A minibinder for Herpetosiphon single-stranded DNA-binding protein

The surface covered by this binder lay where a helix meets neighboring strands and loops on the single-stranded DNA-binding protein of Herpetosiphon. Valines and an alanine formed a small nonpolar patch there, surrounded by polar and charged side chains. All structures and binding effects described here were predicted by a model, and none came from experiment.

Target sequence: MASDVNLVVIEGRVVNEPEVKVTLGNTSLTTFRIANHRWIPGGEGREGREEVNFLAVSCWGNVADRVAQRVSKGCKVVVKGRWQVRQWQDAESGQQREGHELVADDVAVTHEPRGAER

Starting binder, 91 residues: SNEREKALNEIQKLMVKLSGGRSKREARTVLMFLGRPNLYEEDKPKIIEALRRSKLSEKLIDELIKALEESKSSDEAIKKVLEILRKAAAQ

Predicted structure:
């Protein structure tokens, strides 16, 4: 049985320093968030406006290694990967929780900010 | 374990502090490679390279590299590196 298509390609600016964790299985995980800007054009006499979406990105293994070494807050990146939904039940409240993230197959830095910390 | 994770997080924090708030990229690279328990020998050159690129003092970098070369495991290296960084931060 073939898998359904799940592909996301999205550009954004990294809004926080990437965080790194290592799992017990020696798999690296690097996470960060991006801000994706969208211009919504006006029409019929209306002014356009800007919309900003914040997206969580997770990187595993070799992708995590590269991102940890190359990506900093303020970088502009293109992320290619898949959309992942995680569901769990909050241990304290018992409420159903849902989280969304992009699981990256590749992250390309298209611009580094001037004078950014490294 | 929880203590191993705490030690790795402290190493990252101290590297940034001791480099004047610089070297965030190098510090997380060290945390990542040093934290992989079964790949220490393979990862050691990557850790050393990150240390050499950092803005830590040359004396401190040399001391850390010596500790890494003397260590036989990730756990041993974590202990030695943390001890060296804590000592440097106390001065």
């Amino acid at each position: 049985m073939a898998s359904d298509v799940n592909l996301v390609v999205i550009e954004g600016r990294v809004v926080n320093e990437p965080e790194v964790k290592v799992t017990l299985g020696n798999t690296s995980l690097t996470t960060f968030r991006i801000a994706n800007h969208r211009w919504i054009p006006g029409g019929e006499g209306r002014e356009g406006r800007e919309e900003v979406n914040f997206l969580a990105v997770s990187c595993w293994g070799n992708v995590a290694d590269r991102v940890a070494q190359r990506v900093s807050k303020g970088c502009k990146v293109v992320v290619k990967g898949r959309w992942q939904v995680r569901q769990w039940q909050d241990a304290e409240s018992g409420q159903q929780r849902e989280g969304h993230e992009l699981v990256a197959d590749d992250v390309a830095v298209t611009h580094e900010p001037r004078g950014a910390e490294r | 374990s929880n203590e191993r994770e705490k030690a790795l997080n402290e190493i990252q924090k101290l590297m940034v502090k001791l480099s004047g708030g610089r070297s965030k990229r190098e510090a997380r690279t060290v945390l990542m490679f040093l934290g992989r328990p079964n790949l220490y020998e393979e990862d050691k050159p990557k850790i050393i390279e990150a240390l050499r690129r950092s803005k830590l003092s040359e004396k401190l970098i040399d001391e850390l590299i010596k500790a890494l070369e003397e260590s036989k495991s990730s756990d041993e290296a974590i202990k030695k590196v943390l001890e060296i960084l804590r000592k440097a931060a106390a001065q």

The binder made contact mainly through its second helix and the loop after it. Its Arg28 and Met32 lay against target Val20 and Ala68, while Arg25, Thr29 and Phe33 gathered around target Gln69. Salt bridges joined binder Arg28 to target Glu17 and binder Arg36 to target Asp65. Each variant was made from the best design so far, called the working design, and compared with it.

The first variant changed Arg25 to Glu and Arg36 to Leu, and predicted affinity decreased. Arg25 had hydrogen-bonded to target Ser72, though it also sat near the like charge of target Arg118. Glutamate might have eased that repulsion, but leucine could not preserve the salt bridge from Arg36 to target Asp65. The variant could not be placed reliably on the target, and the cost of each mutation remained unknown.

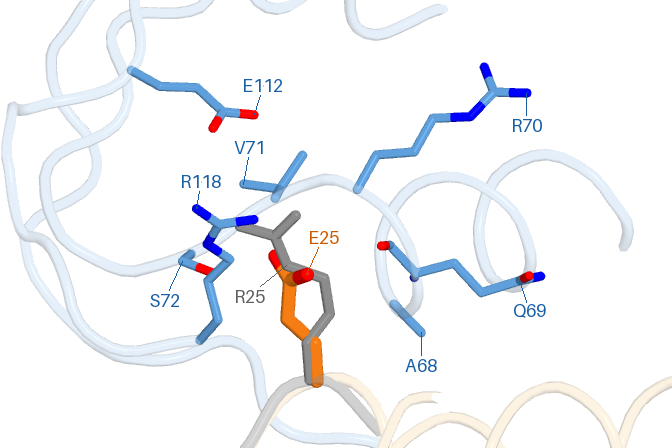
Arg25 to Glu, laid onto the earlier pose, with the old side chain in gray, the new one in orange, and target residues including Gln69, Ser72 and Arg118 in blue. In every panel, a dashed line is a polar contact in that particular model; some don't hold up in repeat predictions, and the text doesn't count them.

Changing Phe33 to Val also lowered predicted affinity. The phenylalanine ring had rested against Asp65 and Gln69 on the target helix, and without it the binding arrangement was uncertain. Valine has a shorter reach and is less comfortable in a helix, either of which could explain the loss.

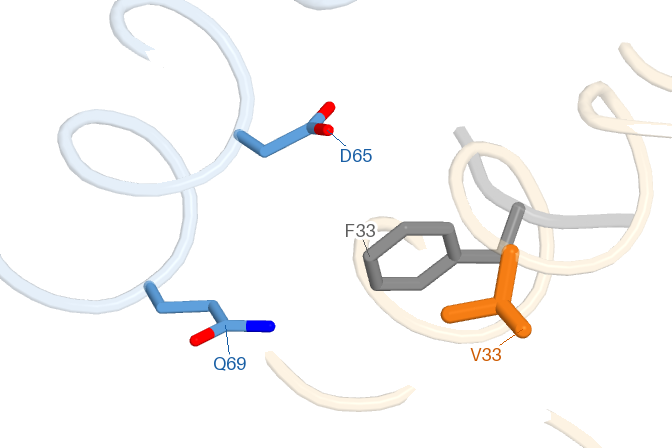
Phe33 to Val, with target Asp65 and Gln69.

With Arg25 to Lys, predicted affinity stayed about the same. Arginine had touched target Gln69 and Arg70 and hydrogen-bonded to Ser72, whereas lysine kept only the Arg70 contact. That hydrogen bond therefore seemed dispensable, at least with a long, positive side chain still in place. The starting binder remained the working design.

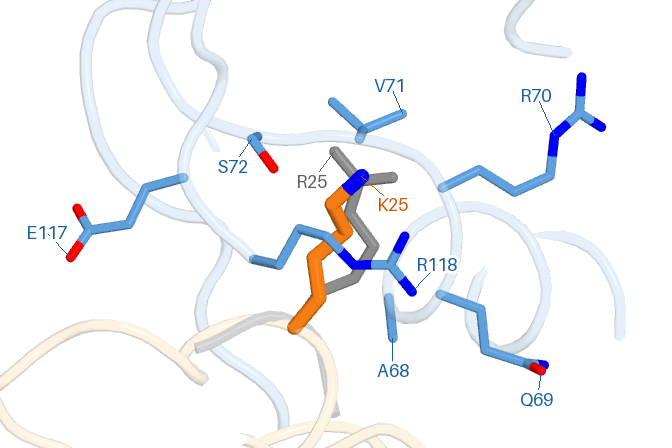
Arg25 to Lys, near target Gln69, Arg70 and Ser72.

The next variant paired Thr29 to Val with Met32 to Leu, and predicted affinity increased. Valine lay against target Gln69 as threonine had, with a methyl group in place of the hydroxyl. Leucine kept methionine's contacts with target Val20 and Asp65 but gave up Ser28 and Ala68, and farther along, binder Leu39 came to rest on target Asn26. Leucine is less flexible than methionine and may have settled against the nonpolar patch at a lower cost, although neither mutation was tested alone. Both were carried forward.

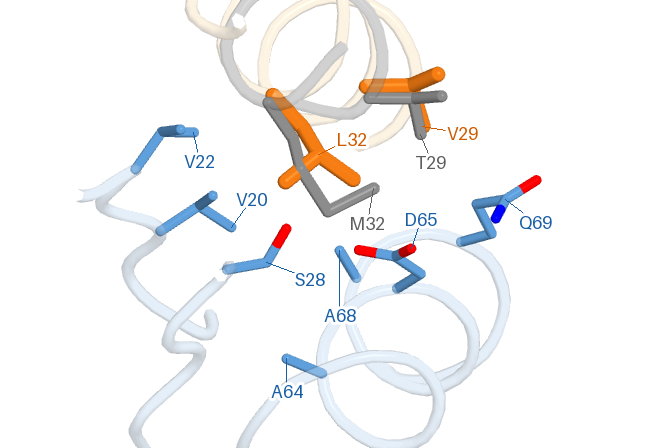
Thr29 to Val and Met32 to Leu, with target Val20, Ser28, Asp65, Ala68 and Gln69.

Leu32 to Glu brought a large decrease in predicted affinity. Leucine had sat against target Val20 and Asp65, so glutamate would have put a negative charge beside both a nonpolar group and another acid. The model found no convincing way to dock this variant, probably because of that double mismatch. Leucine was retained.

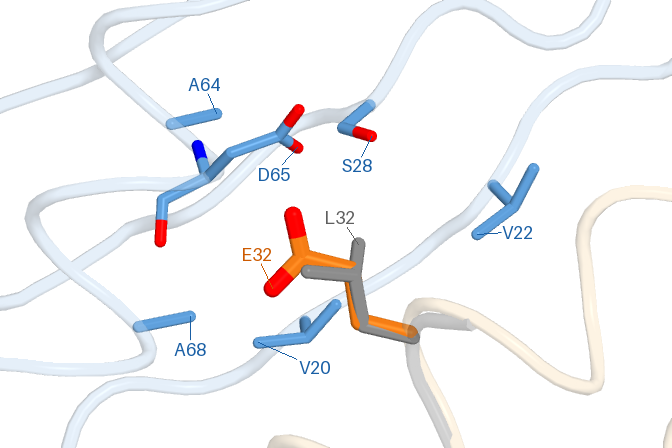
Leu32 to Glu, overlaid on the earlier pose beside target Val20, Asp65 and Ala68.

When Phe33 to Ile was combined with Gly35 to Tyr, predicted affinity fell steeply. In the working design, Phe33 leaned on target Gln69 and Gly35 only grazed target Val22. The variant had no dependable bound structure. Isoleucine may have shared the drawbacks of the earlier valine at position 33, and tyrosine may have been too bulky for the space beside Val22.

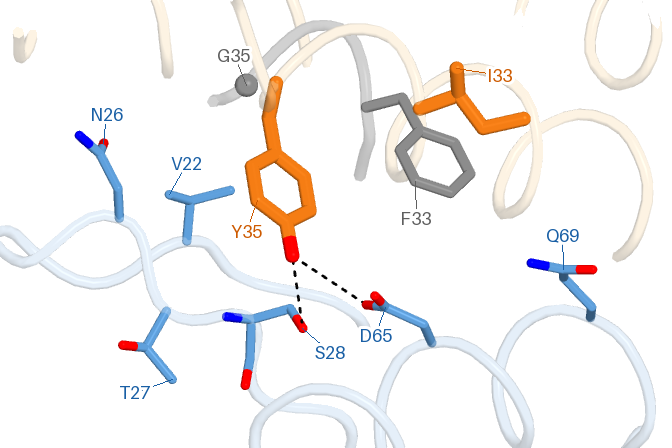
Phe33 to Ile and Gly35 to Tyr, with target Val22, Asn26, Asp65 and Gln69.

Leu32 to Val together with Gly35 to Ala also decreased predicted affinity sharply. Leu32 had reached target Val20 and Asp65, while Gly35 lay at the edge of Val22, and the new contacts were too uncertain to read. Valine is nonpolar like leucine, but it is shorter and branches next to the backbone, so it might have left the patch poorly covered. This pair alone could not separate that effect from the methyl group added at position 35.

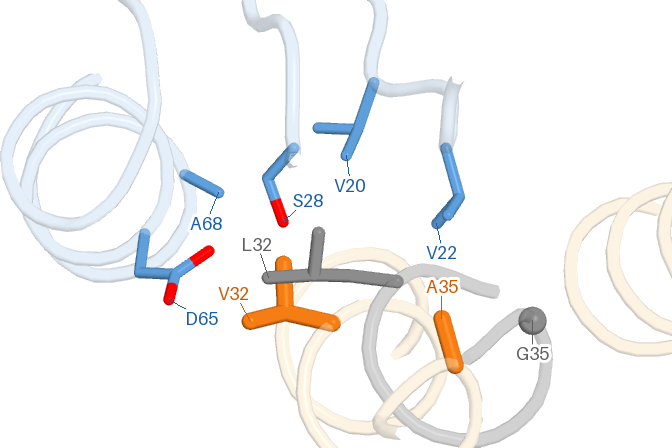
Leu32 to Val and Gly35 to Ala, with target Val20, Val22 and Asp65.

A variant carrying Val29 to Ala and Arg36 to Gln had much lower predicted affinity. Val29 had touched target Gln69, and Arg36 had lain across target Val22 while pairing with Asp65. Alanine offers less surface, and glutamine can make hydrogen bonds but has no charge for a salt bridge. No clear binding mode emerged. Both variants that replaced Arg36 had lost ground, which suggested a role for its charge, though each carried a second mutation.

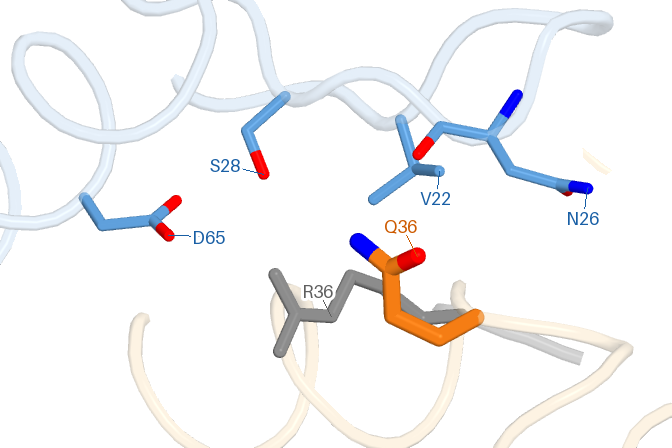
Arg36 to Gln, with target Val22, Asn26, Ser28 and Asp65.

Next came Arg28 to Met with Gly35 to Ile, which greatly decreased predicted affinity. Arg28 had done several jobs on the target: it paired with Glu17, pressed against Pro18, Val20 and Ala68, and hydrogen-bonded to the backbone of Ala68 and Val71. Methionine can mimic arginine's nonpolar stem but not its charged, hydrogen-bonding tip. Isoleucine may also have crowded target Val22, which glycine had only brushed, but the modelled complex was too doubtful to tell.

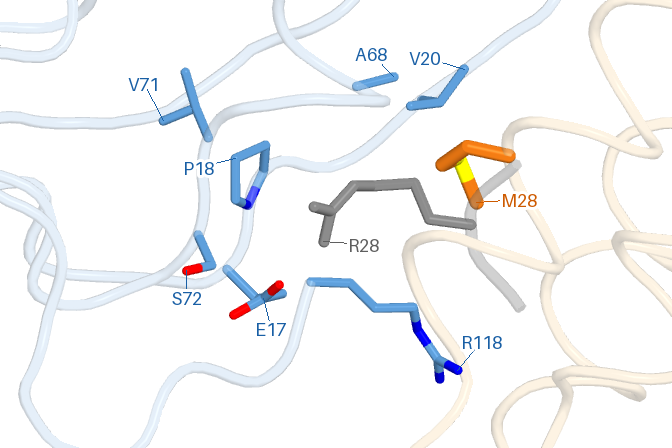
Arg28 to Met, with target Glu17, Pro18, Val20, Ala68 and Val71.

Mutating Arg25 to Tyr and Arg28 to Ile produced another large drop in predicted affinity. The arginines had supplied a hydrogen bond to target Ser72 and the network around target Glu17, respectively, and without them the binder's position was unresolved. Since position 25 had already lost its hydrogen bond at little cost, position 28 was the likelier cause, although a tyrosine ring could have brought problems of its own.

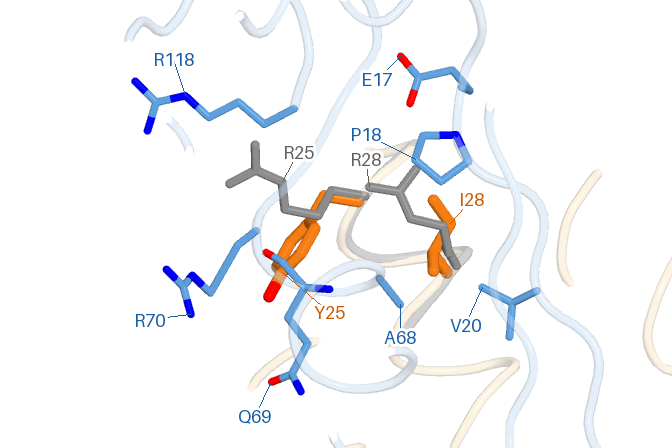
Arg25 to Tyr and Arg28 to Ile, laid onto the earlier pose with target Glu17, Val20, Gln69 and Arg70.

Arg28 to Glu and Leu31 to Arg were then made together, and predicted affinity decreased substantially. The first mutation reversed the charge facing target Glu17, presumably turning attraction into repulsion. The second replaced a leucine that had rested on target Val20. There was no trustworthy structure to inspect, but an arginine one helical turn away evidently did not make up for the changes.

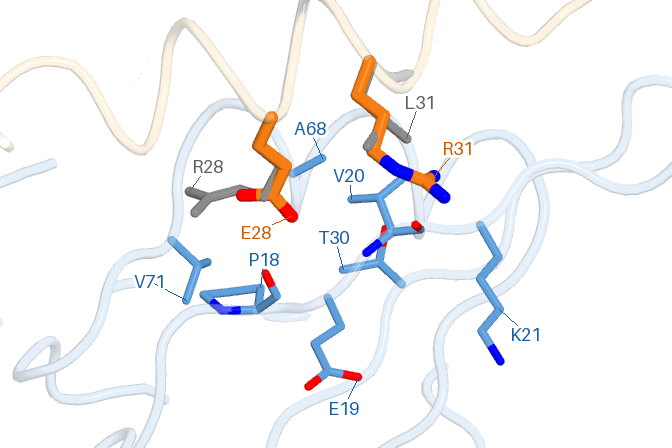
Arg28 to Glu and Leu31 to Arg, superimposed on the earlier pose near target Pro18, Glu19, Val20 and Ala68.

Pairing Arg28 to Ile with Leu39 to Phe likewise left predicted affinity far lower. Isoleucine could not offer the salt bridge to target Glu17 or the hydrogen bonds to the target backbone. Leu39, in the binder loop, had touched target Asn26. What phenylalanine did there was unknown, because the model did not settle on a bound arrangement.

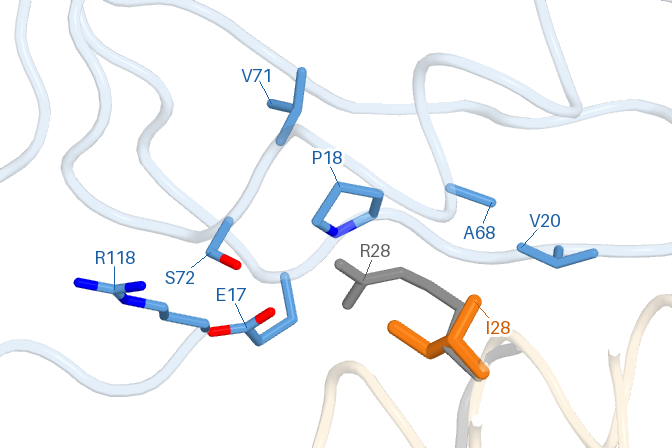
Arg28 to Ile, laid onto the earlier pose among target Glu17, Pro18, Ala68 and Val71.

The single mutation Pro37 to Asn increased predicted affinity. Proline, in the loop after the binder's second helix, had made only glancing contact with target Asn26. Asn37 formed a hydrogen bond to that residue through its backbone, while the contact between binder Leu39 and Asn26 disappeared. Proline lacks a backbone NH and restricts the shape of a loop, so the benefit may have come more from removing proline than from adding asparagine. This variant became the working design.

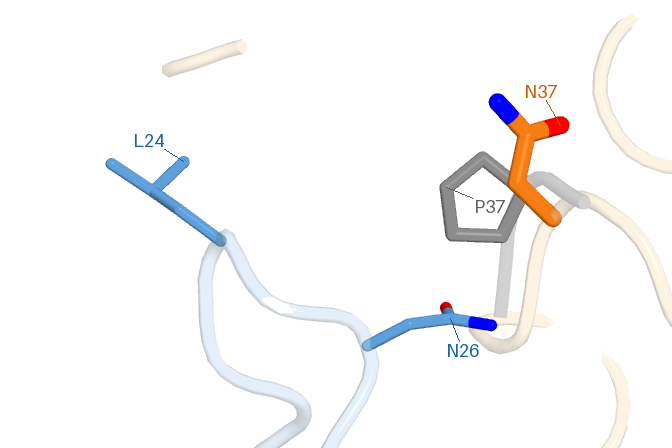
Pro37 to Asn, with target Leu24 and Asn26.

Lys80 to Arg left predicted affinity essentially unchanged. The position lay in the binder's fifth helix, and neither side chain made lasting contact with the target. Exchanging one positive residue for another away from the interface would be expected to matter little, and the mutation was not kept.

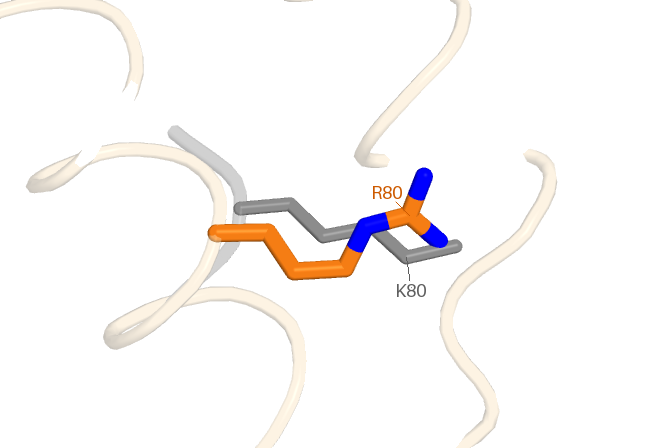
Lys80 to Arg, with no target residue near enough to be drawn.

Combining Arg28 to Ile with Asn37 to Leu caused a steep decrease in predicted affinity. By this stage Arg28 also hydrogen-bonded to target Ser72, in addition to its earlier contacts. Leucine at position 37 could in principle have kept the backbone bond to target Asn26, so the missing arginine was the more plausible explanation. The variant's placement was too uncertain to confirm this.

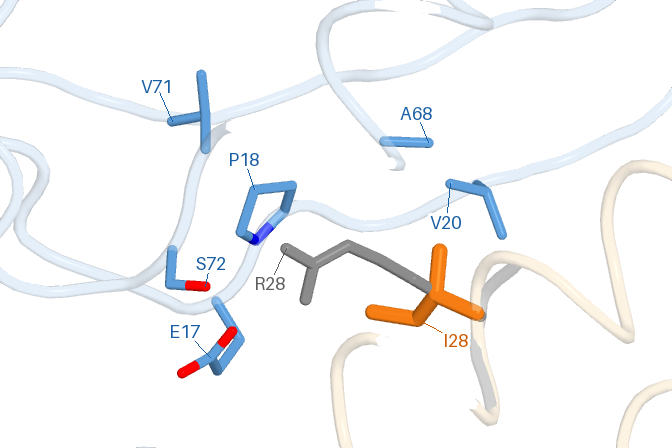
Arg28 to Ile, overlaid on the earlier pose with target Glu17, Ala68, Val71 and Ser72.

Combining Leu31 to Lys with Gly35 to Ala gave a large increase in predicted affinity. Lysine kept leucine's contact with target Val20 and added a hydrogen bond to its backbone, a good use of a long carbon chain ending in an amine. Alanine sat against target Val22, where glycine had only skimmed Val22 and Asn26, and it may also have steadied the binder helix. Neither mutation could be given sole credit, but alanine's presence here suggested that its earlier pairing had suffered mainly from Leu32 to Val. Both mutations were kept.

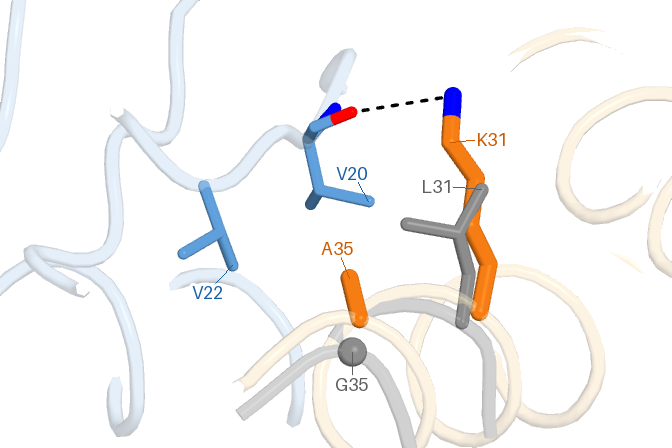
Leu31 to Lys and Gly35 to Ala, with target Val20 and Val22.

That variant was the best overall, with a confidently modelled interface and much higher predicted affinity than the starting binder. It carried Thr29 to Val, Leu31 to Lys, Met32 to Leu, Gly35 to Ala and Pro37 to Asn.

Final sequence: SNEREKALNEIQKLMVKLSGGRSKREARVVKLFLARNNLYEEDKPKIIEALRRSKLSEKLIDELIKALEESKSSDEAIKKVLEILRKAAAQ

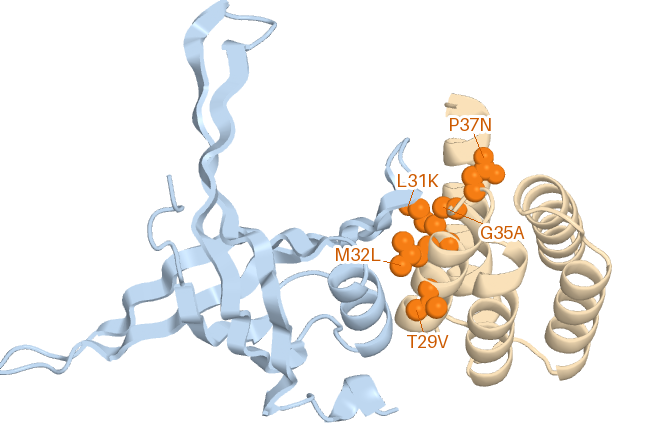
The final complex, with the target in pale blue, the binder in pale orange and the side chains that differ from the start as orange spheres.

Against this target, the predictions favored a binder helix anchored by arginine at position 28, reaching target Glu17 and the backbone of Ala68 and Val71. Every variant without it fared far worse, although it was never mutated alone. Over target Val20 and Val22, the preferred combination was leucine at 32, a small alanine at 35, and a lysine at 31 able to bond to the strand backbone. Along the target helix, the predictions favored valine at 29 and phenylalanine at 33 against Gln69, with arginine at 36 pairing with Asp65. Position 37 did better with a backbone able to hydrogen-bond to target Asn26, and position 25 accepted either arginine or lysine.

The predictions argued most clearly against replacing Arg28, putting an acid at 32, or trading the ring at 33 for a small branched side chain. On the weaker evidence of paired mutations, they also disfavored valine at 32, bulky residues at 35 and loss of the positive charge at 36.